A designed two-helix minibinder against a MazG nucleotide pyrophosphohydrolase domain, one swap at a time

The target is a MazG nucleotide pyrophosphohydrolase domain-containing protein from Gammaproteobacteria.

Target sequence: MSTPKPIQWYNLLPHPEHLAKMATEDVDAAARTAECKADTICFGIAAIGNLLANTADAGELSDSTARDLGWLLESLGQLTANLTDVQRATKSEMRSRKEKALQADTSEG

Starting binder, 88 residues: DDDDEEWRKRRLRPIKFAIEQLEITIEKLEKWLEKAEEAAEEKKKKGDDEEGDRLKRIARQLRRLIDIMEDMYEMFKELYEAWKDFDD

Every structure described here is a computed model, and every effect on binding is a computed score rather than a laboratory measurement.

The first mutant carries four swaps. On helix 1 of the binder, Pro14→His replaces a side chain that only grazes target Ser75. On helix 2, Arg54→His removes the partner of a salt bridge with target Glu60, Gln61→Arg replaces a residue resting on target Asn54, and Arg64→Met replaces one that just reaches target Ala47. The predicted effect is strongly negative, and the starting design remains the parent. The model gives no reliable placement for this mutant, so its new contacts can't be read. Losing the charge pair with Glu60 may contribute, but four swaps together can't be separated.

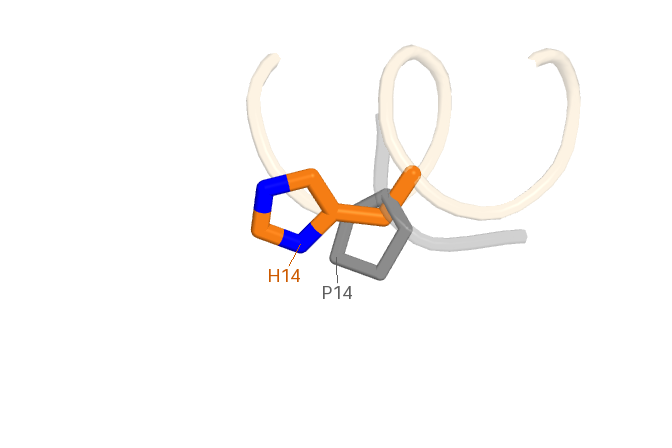
Pro14→His, with the old side chain gray and the new one orange, laid onto the parent's pose; target residues would be blue, but none is close enough to be drawn. In every panel, a dashed line is a polar contact in that particular model; the text goes by what most predictions agree on, which may be fewer bonds.

The second mutant changes helix 2 only. Ile58→Gly removes a side chain that lies against target Thr55. Leu65→Phe enlarges one seated among target Ala47, Ile48 and Leu51. Glu78→Ala trims a residue at the margin of target Trp9, and Leu79→Trp enlarges one that covers the same Trp9. This mutant ranks far worse, and the parent stays. Again no dependable pose emerges. One plausible factor is glycine, which loosens helices and offers no side chain to bury, though the other three swaps may matter as much.

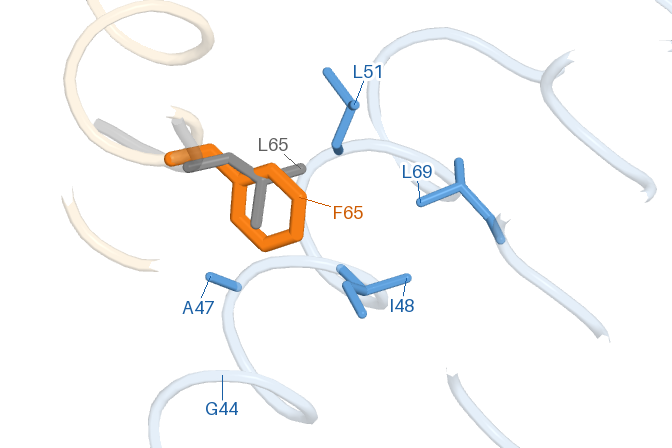
Leu65→Phe laid onto the parent's pose, near target Gly44, Ala47, Ile48, Leu51 and Leu69.

The third mutant has two swaps on helix 1. Arg11→Trp replaces an arginine whose only contact is with target Leu13. Gln21→Arg replaces a glutamine lying over target Trp71 and Leu72. By the score the mutant is far superior, and both swaps carry forward into a new parent. Trp11 now covers target Leu13, Leu79, Asn82 and Leu83, while Arg21 keeps its two neighbors and adds a salt bridge with target Asp68. Binder Arg10 also gains a hydrogen bond to target Asn82 and a salt bridge with target Asp85. A broad aromatic ring probably suits the leucine-rich patch better than a charged chain does, but the pair was tried together, so the gain can't be divided.

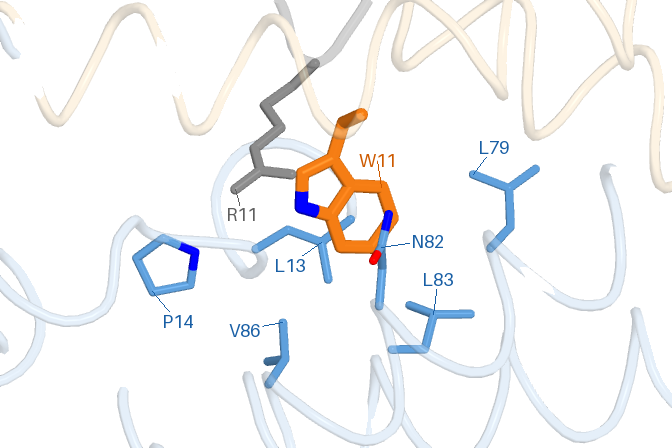
Arg11→Trp beside target Leu13, Pro14, Leu79, Asn82, Leu83 and Val86.

Next come Leu22→Ile on helix 1, where the leucine sits on target Leu72, and Trp83→Val near the end of helix 2, where the tryptophan touches target Leu13. The predicted effect is neutral, and neither swap is kept. Ile22 holds the contact with Leu72, as a side chain of similar size and greasiness might. Val83 has no lasting contact with the target, which suggests that the tryptophan's reach to Leu13 contributes little.

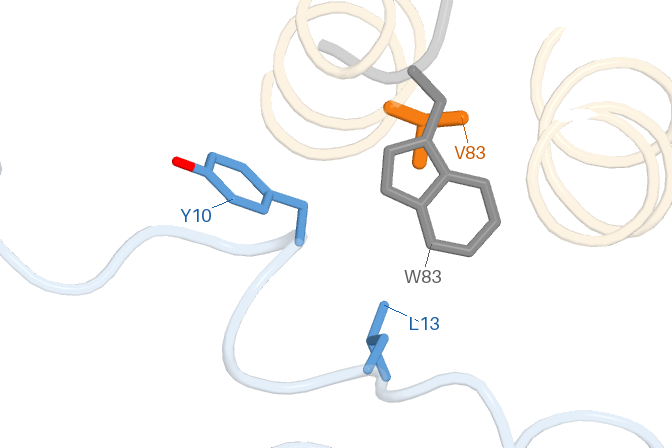
Trp83→Val near target Tyr10 and Leu13.

The next mutant alters two more helix 2 positions. Ile58→Met replaces a residue at the fringe of target Glu60, and Phe76→Tyr adds a hydroxyl to a ring packed among target Ile41, Leu76 and Leu79. It ranks worse, and the parent is unchanged. Met58 makes fuller contact with Glu60. Tyr76 forms hydrogen bonds to the side chain and backbone of target Ser75 but gives up Ile41. A likely reason is that a polar hydroxyl is costly in so greasy a pocket, even when it finds a partner, although Met58 could share the blame.

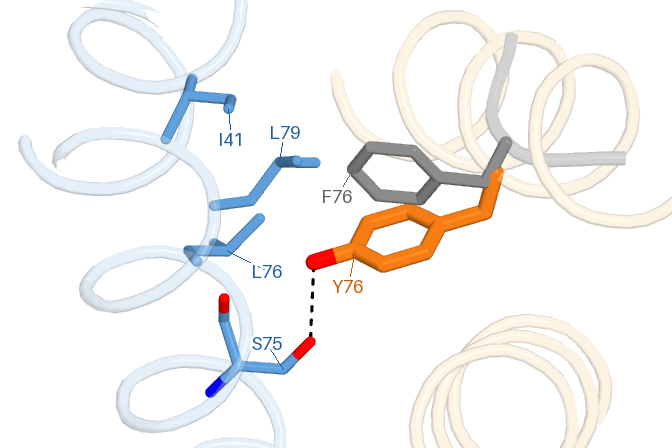
Phe76→Tyr among target Ile41, Ser75, Leu76 and Leu79.

A single swap follows on helix 1: Phe17→Glu. The phenylalanine has only a marginal contact with target Ser75. The mutant ranks better, and with no other change present the gain belongs to this swap, which joins the parent. Glu17 itself touches Ser75 no more than the phenylalanine did. What changes is nearby: binder Arg21 trades its salt bridge with Asp68 for one with target Glu74, and adds hydrogen bonds to Ser75 and to the backbone of Trp71. The contacts of Arg10 with Asn82 and Asp85 disappear from the model. Perhaps a charged side chain simply suits this polar, half-exposed spot better than a large greasy one.

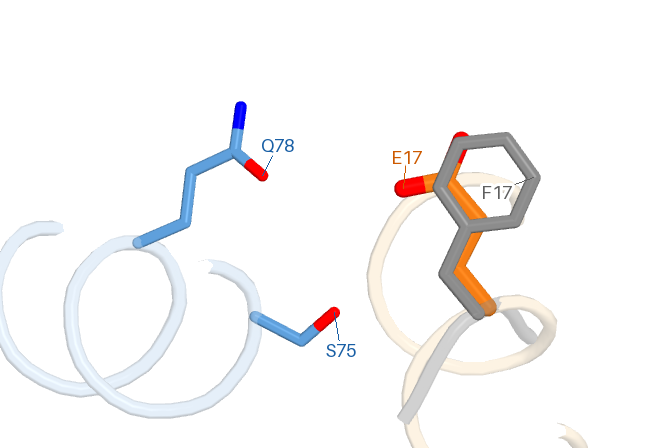
Phe17→Glu near target Ser75 and Gln78.

The following mutant pairs Pro14→Leu, at a helix 1 residue resting on target Leu79, with Asp71→Asn, at a helix 2 residue with no lasting target contact. By the score it is neither superior nor inferior, so the parent stays. Leu14 keeps Leu79 and adds target Gln78, while Asn71 comes only to the edge of target Thr40. The extra leucine contact is the kind a greasy neighbor should welcome, yet it brings no visible gain here.

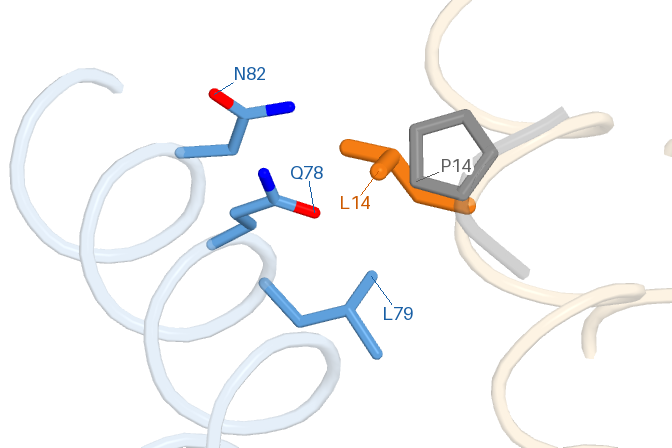
Pro14→Leu near target Gln78, Leu79 and Asn82.

Four swaps come next. Arg13→Glu reverses a charge that faces no target residue. Ile24→Trp enlarges a side chain lying on target Asp68. Lys28→Phe removes a lysine that makes a hydrogen bond to target Ser64 and a salt bridge with Asp68. On helix 2, Leu62→Phe enlarges a residue that covers target Leu51. The predicted effect is strongly negative, and none of the four is kept. The whole pose shifts. Trp24 still lies on Asp68, Phe28 moves onto target Leu51 and Thr55, and Phe62 loses the target altogether. Replacing the lysine leaves Asp68 without that positive partner, a likely cost, though Arg21 now pairs with it and the other swaps cloud the picture.

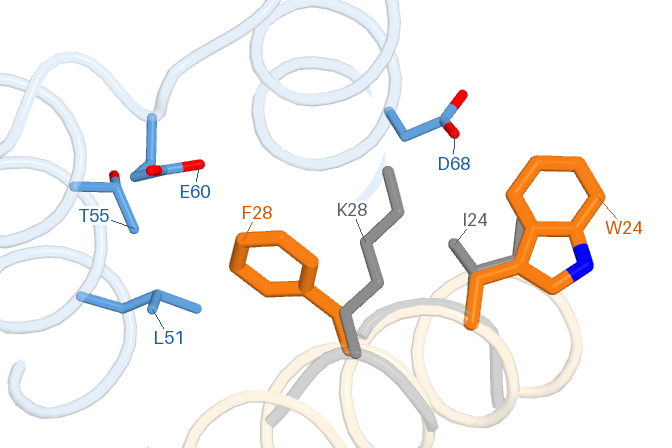
Lys28→Phe and Ile24→Trp near target Leu51, Thr55, Glu60 and Asp68, with the old binder laid onto the new pose.

Another fourfold mutant combines Asp3→Leu, Arg21→His and Leu22→Tyr on helix 1 with Gln61→Thr on helix 2. Asp3 sits uncomfortably close to target Glu17, a like charge. Arg21 holds Trp71, Leu72, Glu74 and Ser75 of the target, Leu22 covers Leu72, and Gln61 lies on Asn54. This mutant ranks far worse, and the parent survives. The pose shifts again. Leu3 finds no lasting contact, His21 keeps only Trp71, Tyr22 turns to Ser75, and Thr61 settles on target Ala47, Asn50 and Leu51. Histidine is shorter than arginine and mostly uncharged, so the lost salt bridge with Glu74 is a reasonable suspect, but not a proven one.

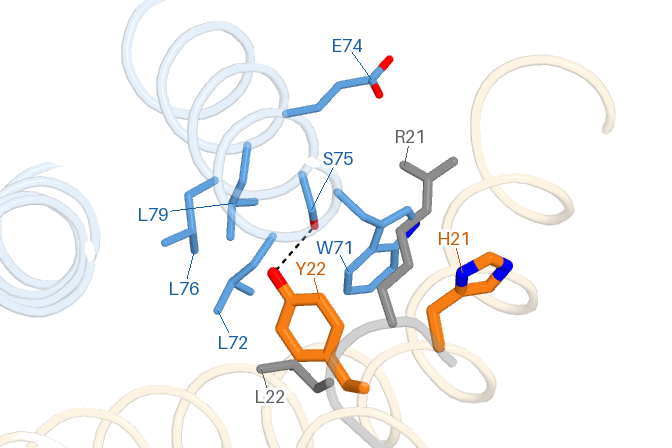
Arg21→His and Leu22→Tyr among target Trp71, Leu72, Glu74, Ser75, Leu76 and Leu79.

Three helix 2 swaps and one more now share a mutant. Ile58→Glu replaces the residue at the fringe of target Glu60, Leu62→Ile the one on Leu51, and Met72→Val the one nestled among Ile41, Gly44 and Leu76. The fourth, Arg64→Pro, is also on helix 2 and faces no target residue steadily. By the score the mutant is far inferior, and the parent stands. Glu58, Ile62 and Pro64 all lack steady target contacts, and Val72 touches only target Thr40. Proline inside a helix usually strains it, which may explain part of the loss.

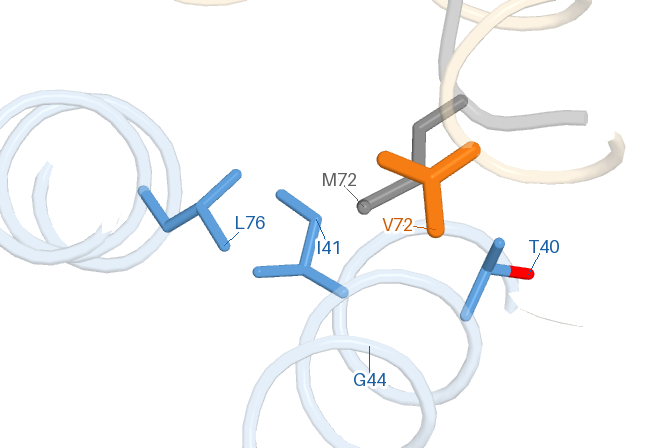
Met72→Val near target Thr40, Ile41, Gly44 and Leu76.

Next, Glu17→Lys reverses the charge beside target Ser75, and Leu22→Thr shortens the side chain on Leu72. Arg64→Gln changes a residue without a steady contact, and Leu65→Tyr replaces the leucine among Ala47, Ile48 and Leu51. The mutant ranks worse, and nothing is carried forward. Lys17 is as marginal as Glu17, and Gln64 still finds nothing. Thr22 hardly reaches Leu72, while Tyr65 exchanges Ile48 for target Asn50. Binder Arg54 also loses its salt bridge with Glu60. The smaller, more polar threonine probably fills the greasy spot at Leu72 poorly, but the loss belongs to the group.

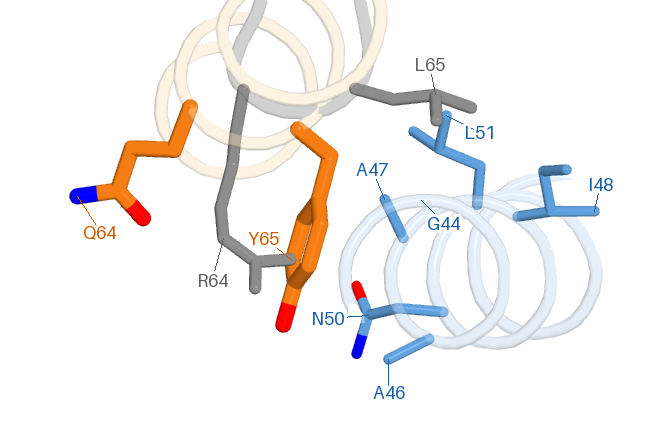
Leu65→Tyr and Arg64→Gln near target Gly44, Ala46, Ala47, Ile48, Asn50 and Leu51.

A pair of swaps spans both helices. Thr25→Arg replaces a small helix 1 residue tucked against target Leu69. Glu78→His replaces a helix 2 residue that hydrogen-bonds to target Trp9 and lies on target Tyr10. The predicted effect is strongly negative, and the parent remains. No trustworthy pose results, so the new contacts are unknown. A long, charged arginine is a poor match for the small space beside a leucine, which may be part of the trouble.

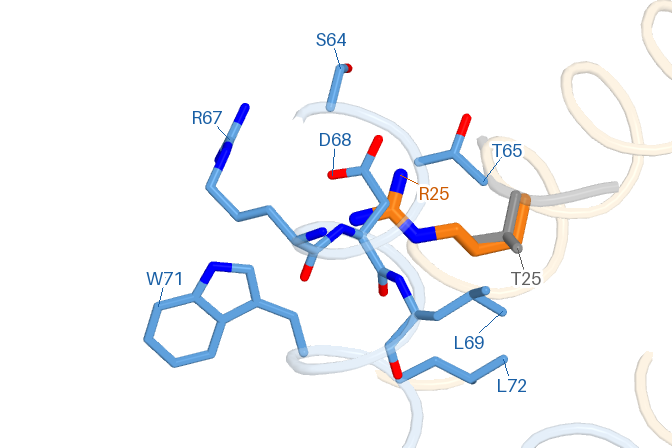
Thr25→Arg laid onto the parent's pose, near target Ser64, Thr65, Arg67, Asp68, Leu69, Trp71 and Leu72.

A lone swap, Asp3→Glu, lengthens the acid near the start of helix 1 that sits close to target Glu17. It ranks level with the parent, which is retained. Glu3 now lies against target His15 but remains near Glu17. The charge is the same in both versions, so the unfavorable pairing probably persists and offsets any small benefit.

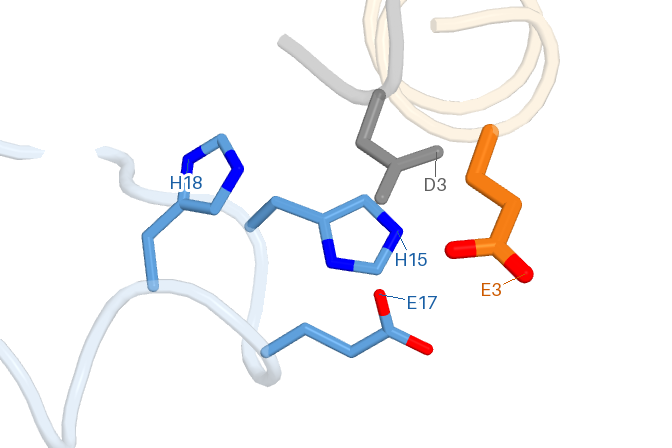
Asp3→Glu near target His15, Glu17 and His18.

Two swaps late in helix 2 follow: Ala82→Gly, at a residue touching target Tyr10, and Trp83→Ile, at the tryptophan on Leu13. The predicted effect is again close to nil, and the parent is kept. Gly82 and Ile83 both have only faint contacts with the target. This edge of the interface seems to tolerate smaller side chains, as it did with valine at 83.

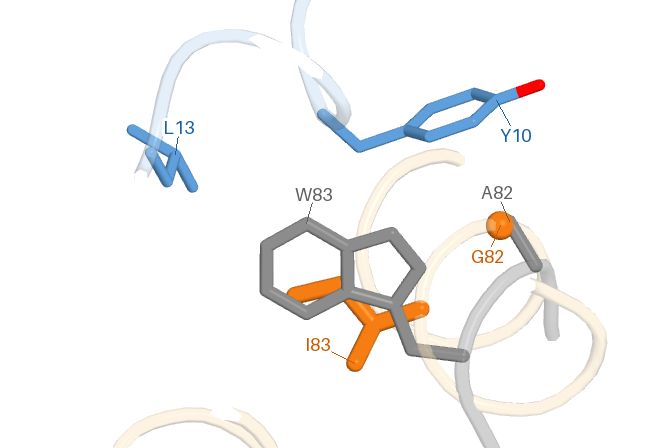
Trp83→Ile and Ala82→Gly near target Tyr10 and Leu13.

The next mutant has four swaps. Asp4→Leu gives up a hydrogen bond to target His18, and Pro14→Leu returns at the residue on Leu79. Asp67→Arg changes a helix 2 residue with no steady target contact, and Trp83→Leu shortens the tryptophan on Leu13. The mutant ranks better, and all four swaps enter the parent. Leu4 spreads over target Trp9, His15 and His18. Leu14 covers Gln78 and Leu79, Leu83 keeps Leu13, and Arg67 still faces no target residue. Greasy contact with Trp9 is a plausible source of the gain, but no mutant isolates it.

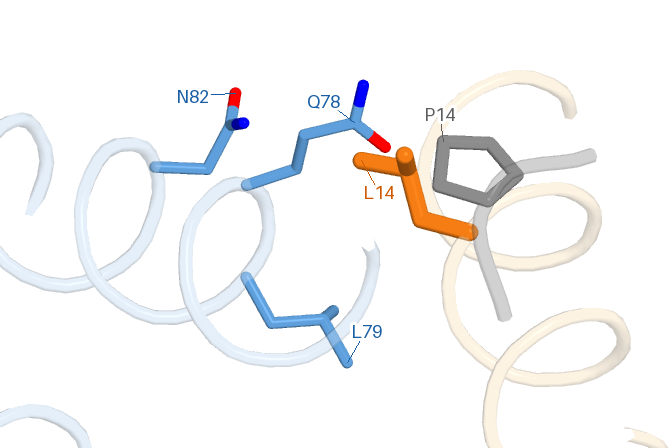
Pro14→Leu near target Gln78, Leu79 and Asn82.

On helix 1, Ile24→Ala is tried alone, at the residue lying on target Asp68. The predicted effect is negligible, and the isoleucine stays. Ala24 only brushes Asp68. A greasy side chain has little to gain from an acid, which would explain why trimming it costs so little.

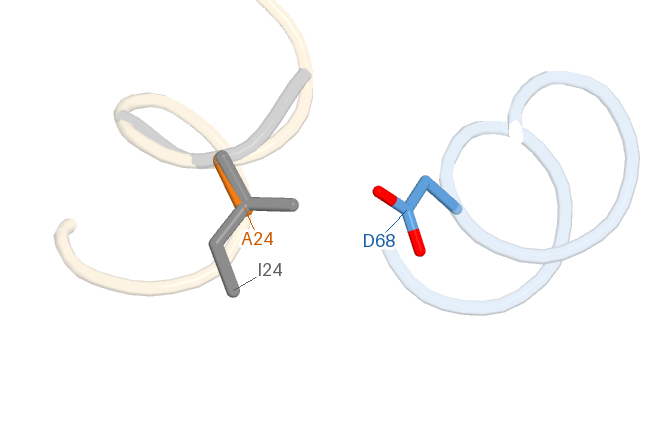
Ile24→Ala near target Asp68.

Two helix 2 swaps come next: Leu62→Tyr, at the residue on Leu51, and Met72→Thr, at the methionine against Gly44 and Leu76. By the score the mutant is far inferior, and the parent stands. Tyr62 keeps Leu51, but Thr72 makes only faint contacts with Thr40, Gly44 and Leu76. Threonine is shorter and more polar than methionine, so it probably leaves this greasy groove underfilled.

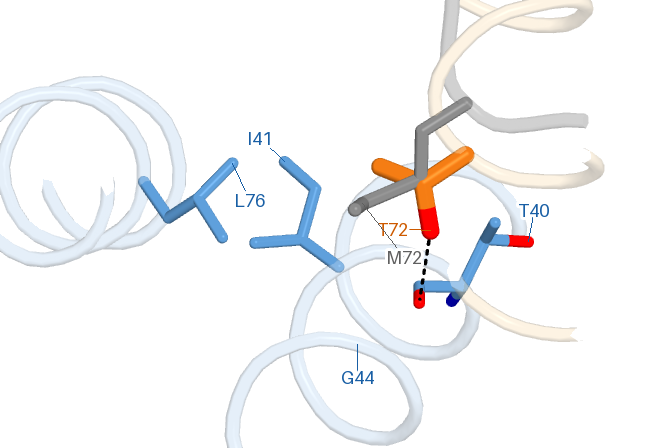
Met72→Thr near target Thr40, Ile41, Gly44 and Leu76.

The last mutant joins Ile68→Phe, at a helix 2 residue on target Phe43, to Leu79→Glu, at one touching target Leu13 and Lys37. It ranks worse, and neither swap is adopted. Phe68 keeps Phe43 and adds Ala47, while Glu79 gains a salt bridge with Lys37 and a contact with Trp9. These local contacts look favorable and don't explain the result. Elsewhere, binder Trp7 loses Trp9 and its hydrogen bond to the backbone of Leu13.

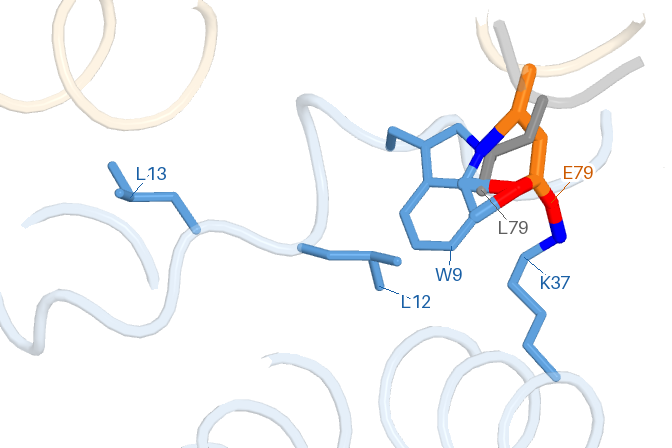
Leu79→Glu near target Trp9, Leu12, Leu13 and Lys37.

The best design overall is therefore the parent that entered this last comparison. It differs from the start at positions 4, 11, 14, 17, 21, 67 and 83, and ranks far better than the start.

Best design: DDDLEEWRKRWLRLIKEAIERLEITIEKLEKWLEKAEEAAEEKKKKGDDEEGDRLKRIARQLRRLIRIMEDMYEMFKELYEALKDFDD

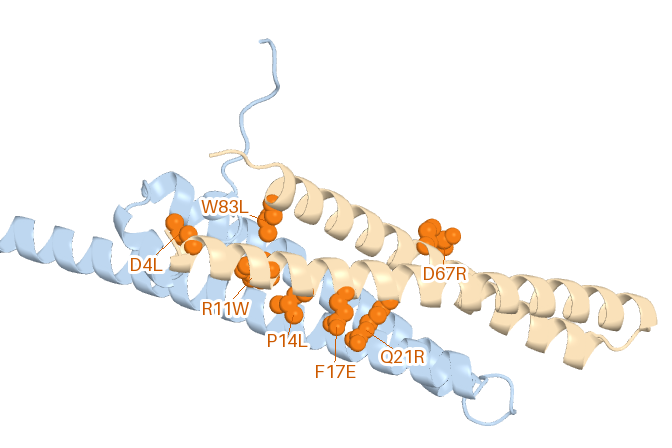
The whole complex, with the target pale blue, the binder pale orange, and the side chains that differ from the start shown as orange spheres.

For this target, the predictions favor a helix 1 that is greasy where it meets Trp9, Leu13 and Leu79, with leucine at 4 and 14 and tryptophan at 11, though each arrived in company. Further along, they favor arginine at 21 and lysine at 28, near the acids Glu74 and Asp68. Glutamate at 17 has the firmest support, since it was tested alone.

On helix 2, the predictions favor keeping leucine at 62 and 65, methionine at 72 and phenylalanine at 76, facing the greasy surface from Ile41 to Leu51 and on to Leu79. Every replacement tried at these four sites sits in a mutant that ranks worse, but always alongside other swaps, so the warning is strong only as a pattern. The same caution covers proline at 64 and arginine at 25. Positions 3, 24 and 83 look more forgiving: glutamate at 3, alanine at 24, and valine or isoleucine at 83 change little. Above all, a new contact, even a salt bridge, is no guarantee of a better predicted interface if the surrounding fit suffers.